Design review: a nanobody against a putative acyl carrier protein from Terriglobia

The starting design was a 125-residue nanobody set against a largely helical face of a putative acyl carrier protein from Terriglobia. All structures and binding outcomes here were predicted, and none was measured.

Target sequence: MNTVNQEHILTDVLNLLKDLSRDWEYSGEITPDTLIFADLGFESIDAVILASFVQKHYGRPFPFPQLLAEIGQRDTKDLRISELVGFIHQHLNGAAAAGAHS

Starting nanobody, numbered sequentially along the chain: QVQLVESGGGSVQAGGSLRLSCAASGQTSSVDIYGWFRQAPGKEREGVAALLVETGFAYYADSVKGRFTVSLDNAKNTVYLQMNSLKPEDTALYYCAAIEVEILPDGSSSQQAYWGQGTQVTVSA

Predicted complex (target, then binder):
């Protein structure tokens, strides 16, 4: 168990995405600005697989339904990889910080 | 090894409802995700709905949000797709999928998918 910074989380997410997209014909570079749905072409199963990868990788559940609800209220209903990284970072550090204060 | 058998397909008029079932057998305790896919003639297979077994997190294609609901009966190892307000464009062969997910010690990830044979849904105008 370790507190991780956003650079490590970005690396983890990029590796998970490469593994998930192995059969895809996506030829663009995957960067922090890449849009998960519009650029990578994610569908329902891809989003749930990614959520499962993230939860297994960090060993804990994450509030993905809340994230999707926030995305659904945007004009552009999408998520950048950097935003996913920030979401993961917040919930890893927030849980650790909450435990430390209590 | 997971075996999946779909049922509940059929013909219905637009506006109608159907409930698809997917009975899972074999090593079902290792399944992380159940999903429903569909494929219409001449089109690519598309994901319709998926459910993360551990938490019950479900996600839907935009085209079916608010009309379809995925659920799991753990006691029966049976996944359901409740389809309401059906439209002609929902006509397709519907497949159930079971997905096992693993994160290896080196940080790489893998997945193994098992598929049913599909059940036909036909929605007439």
């Amino acid at each position: 168990m370790n507190t991780v910074n956003q650079e490590h989380i970005l690396t983890d997410v990029l590796n998970l995405l490469k593994d998930l997209s192995r059969d895809w014909e996506y030829s663009g570079e995957i960067t922090p600005d890449t849009l998960i749905f519009a650029d990578l072409g994610f569908e329902s199963i891809d989003a749930v697989i990614l959520a499962s990868f993230v939860q297994k990788h960090y060993g804990r559940p994450f509030p993905f339904p809340q994230l999707l609800a926030e995305i659904g209220q945007r004009d552009t209903k999408d998520l950048r990889i950097s935003e996913l990284v920030g979401f993961i970072h917040q919930h890893l550090n927030g849980a650790a910080a909450a435990g430390a204060h209590s | 090894q997971v075996q999946l058998v779909e049922s509940g397909g059929g013909s219905v008029q637009a506006g109608g409802s159907l409930r698809l079932s997917c009975a899972a057998s074999g090593q079902t305790s290792s399944v992380d995700i159940y999903g429903w896919f569909r494929q219409a003639p001449g089109k690519e297979r598309e994901g319709v709905a998926a459910l993360l077994v551990e938490t019950g997190f479900a996600y839907y294609a935009d085209s079916v949000k608010g009309r379809f609901t995925v659920s799991l009966d753990n006691a029966k190892n049976t996944v359901y797709l409740q389809m309401n307000s059906l439209k002609p464009e929902d006509t397709a062969l519907y497949y159930c999928a079971a997905i096992e997910v693993e994160i290896l010690p080196d940080g790489s990830s893998s997945q193994q998918a098992y598929w049913g044979q599909g059940t036909q849904v036909t929605v007439s105008a």

The binder's I33, F37, A50 and I99 covered a hydrophobic patch formed by target I45, V48 and I49. On one side, CDR2 residues F57 and Y59 reached target L68 and its surroundings. On the other, CDR3 lay across target D19, F53, K56 and H57, while binder D32 formed a salt bridge with K56. Each round was compared with the parent sequence, the best design up to that point.

The first replacement, S109G in CDR3, gave a better predicted binder. Serine had hydrogen-bonded to target D19 and packed against F53, whereas glycine only brushed that area. The lost contacts do not explain the gain, though glycine may have let the loop settle more comfortably. S109G was carried forward.

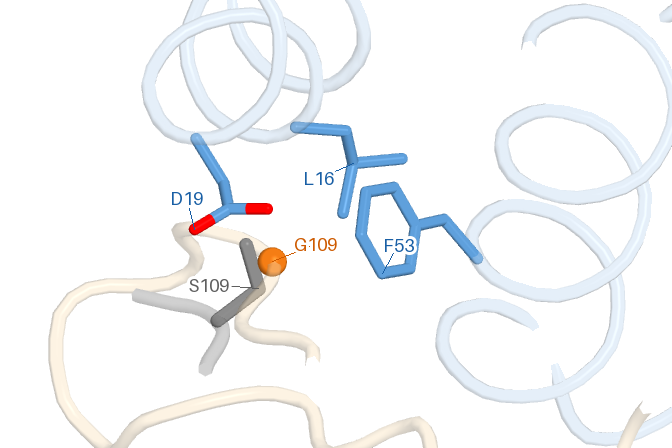
S109G beside target L16, D19 and F53, with the old side chain gray, the new one orange and target residues blue. These views use one predicted model apiece and draw its polar contacts as dashes; the text counts only contacts that most of the models share.

With S108L and G109L, the complex was predicted to bind less tightly than the parent. Both positions had only grazed the target. L109 now packed against target L16, D19 and L20, but L108 added little, and binder V101 lost target F53. The extra bulk may have shifted the loop.

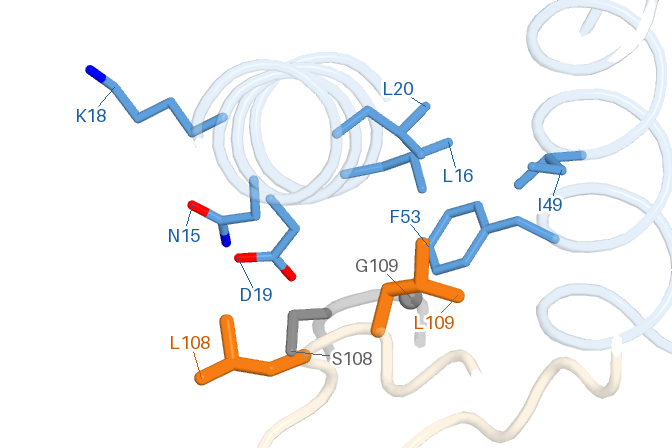
S108L and G109L near target N15, L16, K18, D19, L20 and F53.

V101D with Q111N, both in CDR3, probably left the binder holding the target far less tightly, and no reliable pose emerged. V101 had rested on target F53 and K56, and Q111 on I49. Burying a charge beside F53 could be costly, but the two replacements were not separated.

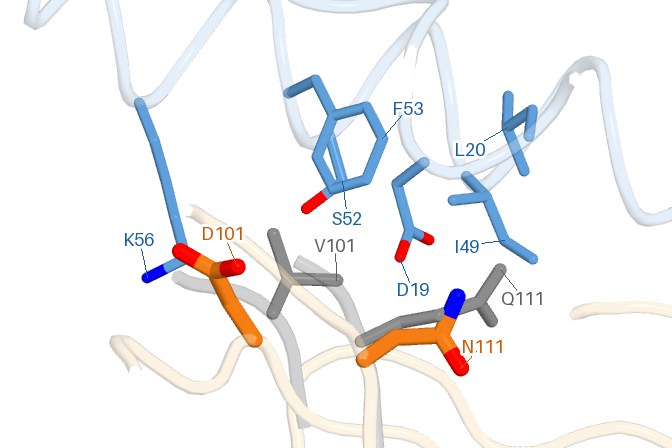
V101D and Q111N laid onto the parent's pose, near target I49, S52, F53 and K56.

Incorporating Q111P was predicted to leave affinity about unchanged. Proline traded target I49 for L20 and F53. Binder D106 gained a salt bridge to target K18, while binder I103 lost target H57, so the changes may have cancelled out. The parent was kept.

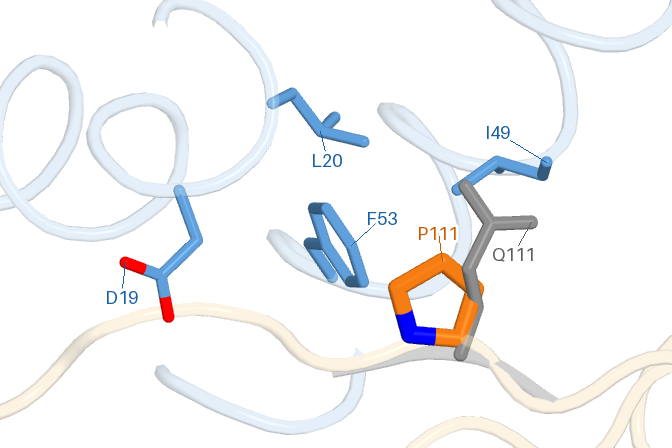
Q111P among target D19, L20, I49 and F53.

Under D32L in CDR1 and Y59W in CDR2, the modelled interface became far weaker, with no dependable pose. Leucine could not keep the salt bridge to target K56, and tryptophan may have been too large for the tyrosine's place against target S44 and L68. Either could have been responsible.

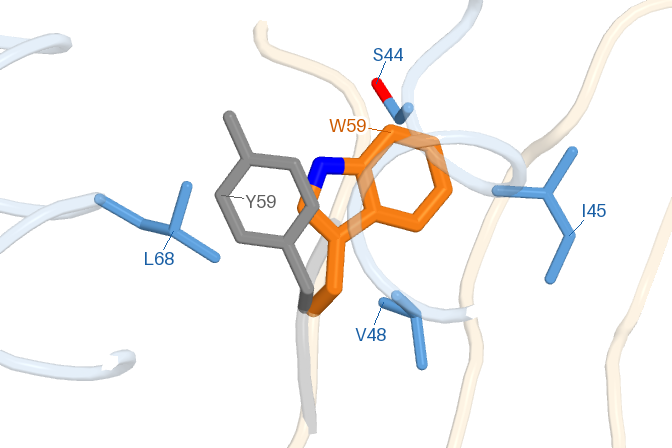
Y59W laid onto the parent's pose, near target S44, I45, V48 and L68.

The I103L variant roughly kept the parent's predicted strength and was not adopted. Leucine held target K56 and H57 but gave up F53, suggesting that this CDR3 site accepts either branching pattern.

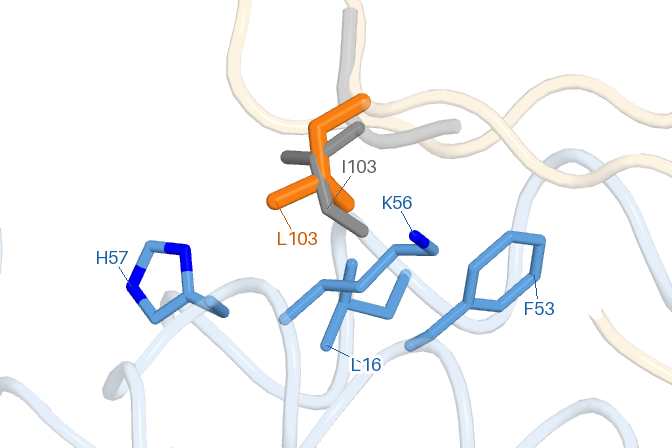
I103L beside target L16, F53, K56 and H57.

F57N with S110P made a far worse predicted binder, which could not be placed with confidence. Binder F57 had covered target P65 and L68, a nonpolar surface ill suited to asparagine. S110 had hardly met the target, but proline there could have distorted CDR3.

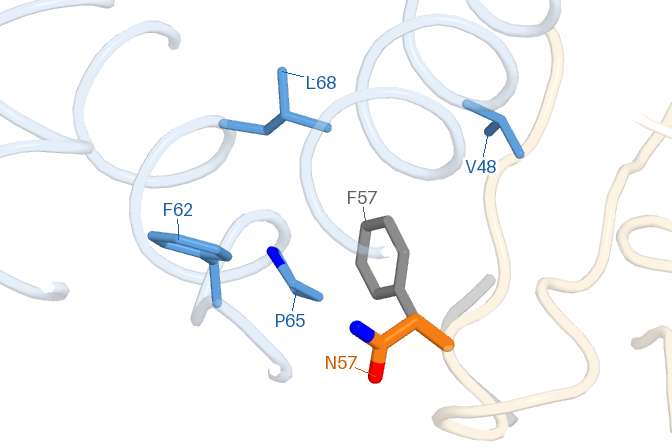
F57N near target V48, F62, P65 and L68.

The complex with I33P and G109I was expected to bind far less tightly, and its pose was unresolved. Binder I33 had packed against target V48, I49 and S52. Proline may have disturbed CDR1, or isoleucine may have crowded the glycine's site near target D19.

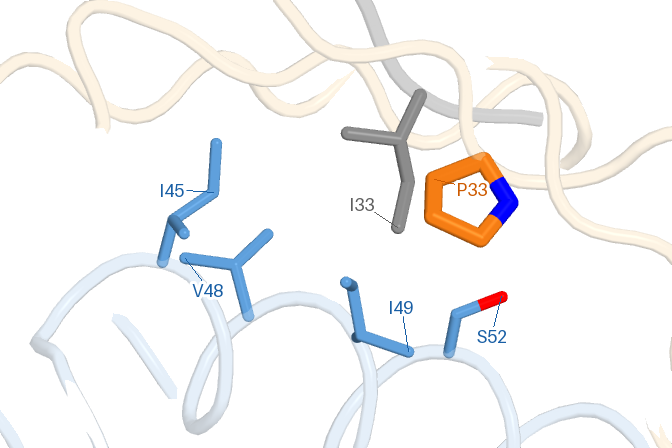
I33P facing target I45, V48, I49 and S52.

I103P probably left the binder gripping less tightly. Proline kept the contacts with target F53, K56 and H57, and binder V101 and D106 even gained backbone hydrogen bonds. The contacts do not account for the decline; a constrained backbone is one possible cause.

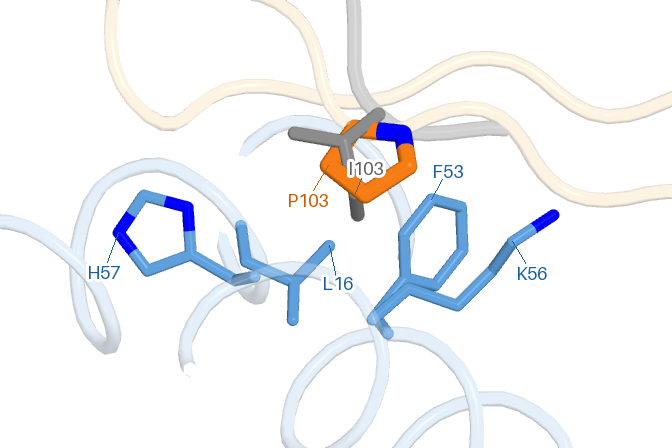
I103P against target L16, F53, K56 and H57.

Incorporating F57M and G109V was predicted to reduce affinity sharply, leaving no credible pose. Methionine removed the flat ring lying on target P65 and L68, and valine added a branched side chain near D19. Both positions had fared badly in earlier pairs, so the blame could not be assigned.

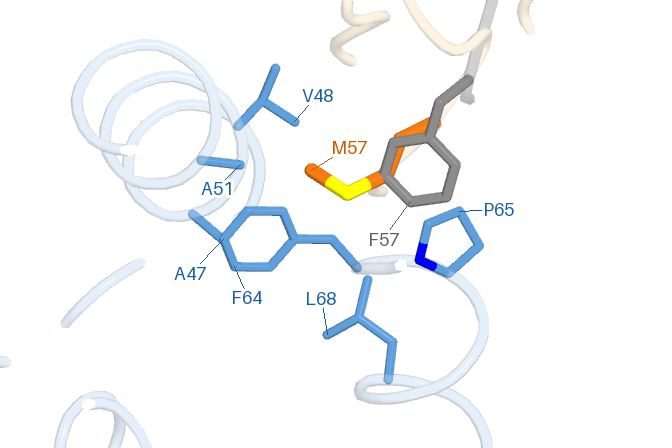
F57M near target V48, A51, F64, P65 and L68.

Under I33V and Q111Y, the predicted interface became stronger. Valine kept only target V48, while tyrosine retained I49 and extended to L20. Binder E54 also gained a hydrogen bond to target Q55. The ring's wider hydrophobic coverage is a plausible cause, though it was not tested alone. Both replacements entered the parent sequence.

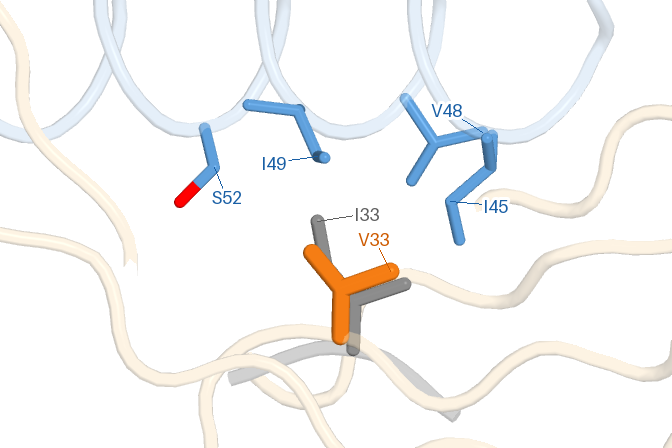
I33V facing target I45, V48, I49 and S52.

The V101T and S108T variant gained predicted strength over that parent. T101 still packed against target S52 and F53 and added hydrogen bonds to S52 and K56. Threonine has valine's shape plus a hydroxyl, which seems to suit this partly polar spot. Position 108 moved from target K18 to D19, and binder Y111 gained target F53 and a hydrogen bond to D23, although the salt bridge from binder D106 to K18 was lost. The pair was carried forward.

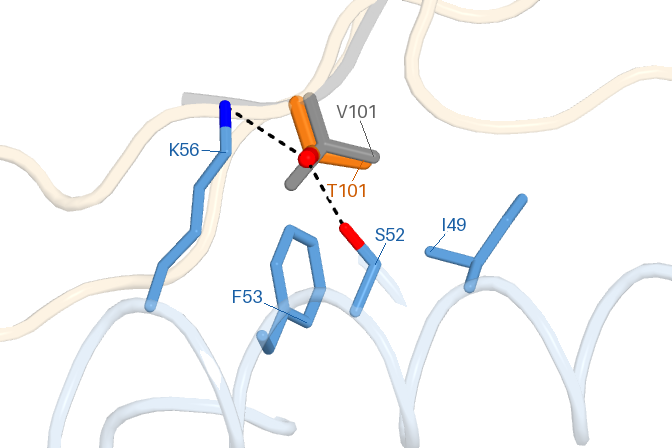
V101T beside target I49, S52, F53 and K56.

G35Y in CDR1 gave a far worse predicted binder. Where glycine had skimmed target I45, tyrosine packed against I45 and I49 and hydrogen-bonded to D46. However, the binder's framework lost its contacts from F37 to target I45 and from G47 to target E43. The ring probably wedged that part of the interface apart.

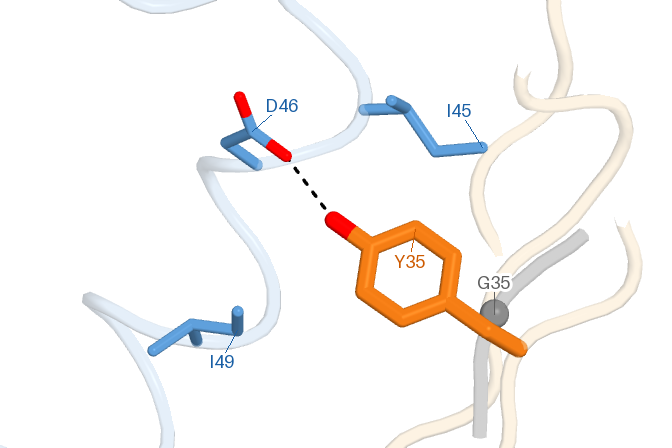
G35Y against target I45, D46 and I49.

With T101Q and Y111A, the complex was modelled as binding far less tightly, and no convincing pose was found. Alanine removed the side chain spanning target L20, D23, I49 and F53, while glutamine was perhaps too long to reproduce threonine's hydrogen bonds to S52 and K56.

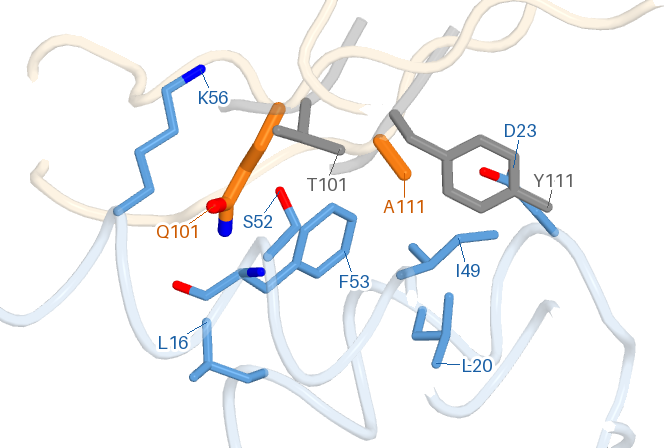
T101Q and Y111A near target L20, D23, I49, S52, F53 and K56.

E54S in CDR2 probably left binding about as tight as before. Serine kept the hydrogen bond to target Q55, so the charge appeared dispensable. The parent stayed in place.

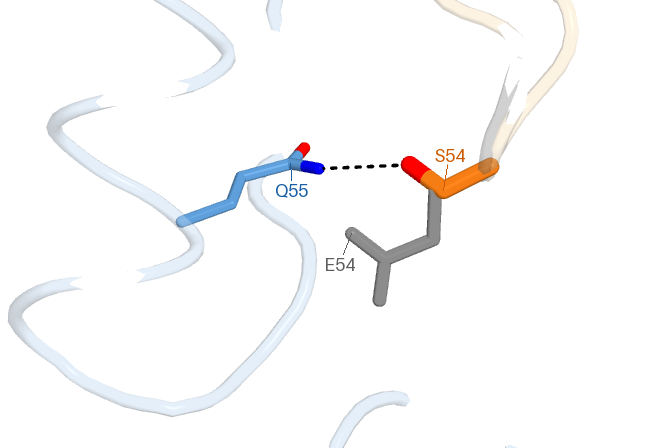
E54S beside target Q55.

Incorporating Y34K in CDR1 and L52V in CDR2 was expected to reduce affinity. Y34 had been marginal against target I45, and lysine found no lasting partner. The shorter valine lost its packing on target S52, and binder E54 lost target Q55. CDR2 may have loosened, though an effect of the lysine could not be excluded.

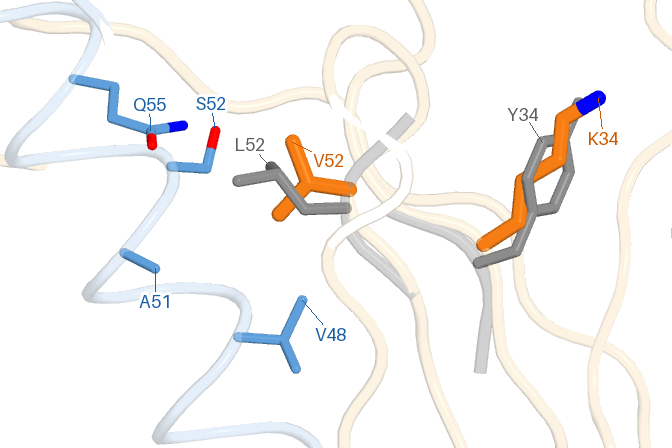
L52V and Y34K, with target V48, A51, S52 and Q55.

Under Y34L and I99V, the modelled interface became neither clearly stronger nor weaker. L34 made no persistent target contact, and V99 in CDR3 kept target I49 while adding I45. Both sites seemed to tolerate these hydrophobic replacements, which were not retained.

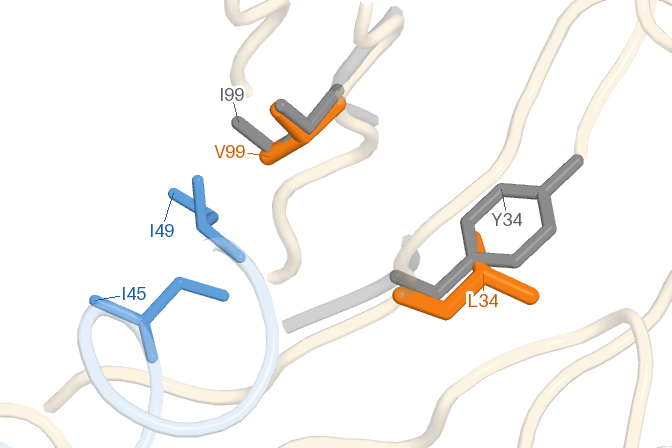
I99V and Y34L, with target I45 and I49.

The Y59K variant kept about the same predicted strength as the parent. Lysine packed against the same target residues, F37, S44, A47 and L68, presumably through its long aliphatic stem. Binder Y60 and A61 gained backbone hydrogen bonds to target S44 without a clear benefit, and tyrosine was kept.

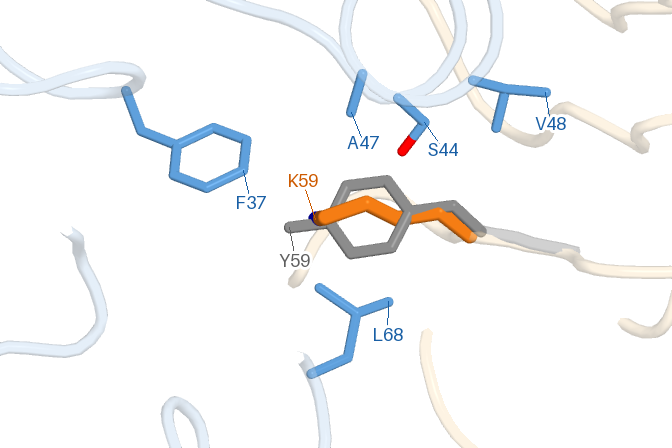
Y59K among target F37, S44, A47, V48 and L68.

The best design overall carried I33V, V101T, S108T, S109G and Q111Y. It was predicted to bind far better than the start, with moderate confidence in the interface.

Final nanobody: QVQLVESGGGSVQAGGSLRLSCAASGQTSSVDVYGWFRQAPGKEREGVAALLVETGFAYYADSVKGRFTVSLDNAKNTVYLQMNSLKPEDTALYYCAAIETEILPDGTGSYQAYWGQGTQVTVSA

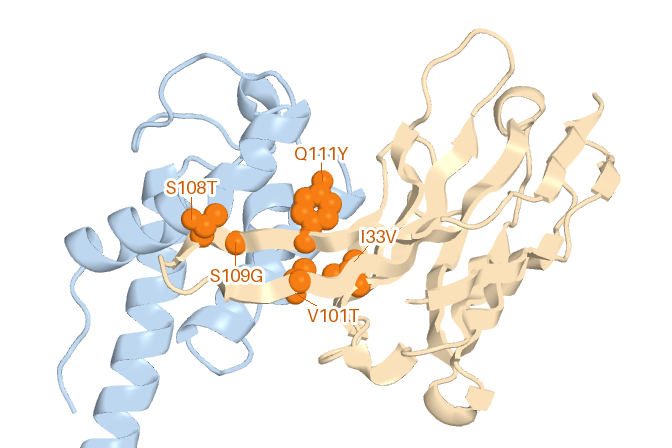
The final complex, with the target pale blue, the binder pale orange and the side chains that differ from the start as orange spheres.

Taken together, the predictions favor hydrophobic cover for target I45, V48 and I49, supplied by binder V33, F37, A50 and I99, with the glycine at 35 left in place. In CDR2 they favor keeping F57 over target P65 and L68, leucine at 52, a hydrogen-bonding residue at 54 and a long side chain at 59, either tyrosine or lysine. In CDR3 they favor threonine at 101 for target S52 and K56, isoleucine or leucine at 103, threonine at 108, glycine at 109 and tyrosine at 111 across target L20, D23, I49 and F53. Binder D32's salt bridge to K56 is also worth keeping. Many of these preferences rest on paired replacements and remain tentative.

The predictions argue against bulk at binder position 35 and proline at 103 and, less certainly, against large or branched residues at 109, aspartate or glutamine at 101 and loss of the ring at 57. Added contacts were no guarantee of better predicted binding, especially when they displaced those already holding the interface together.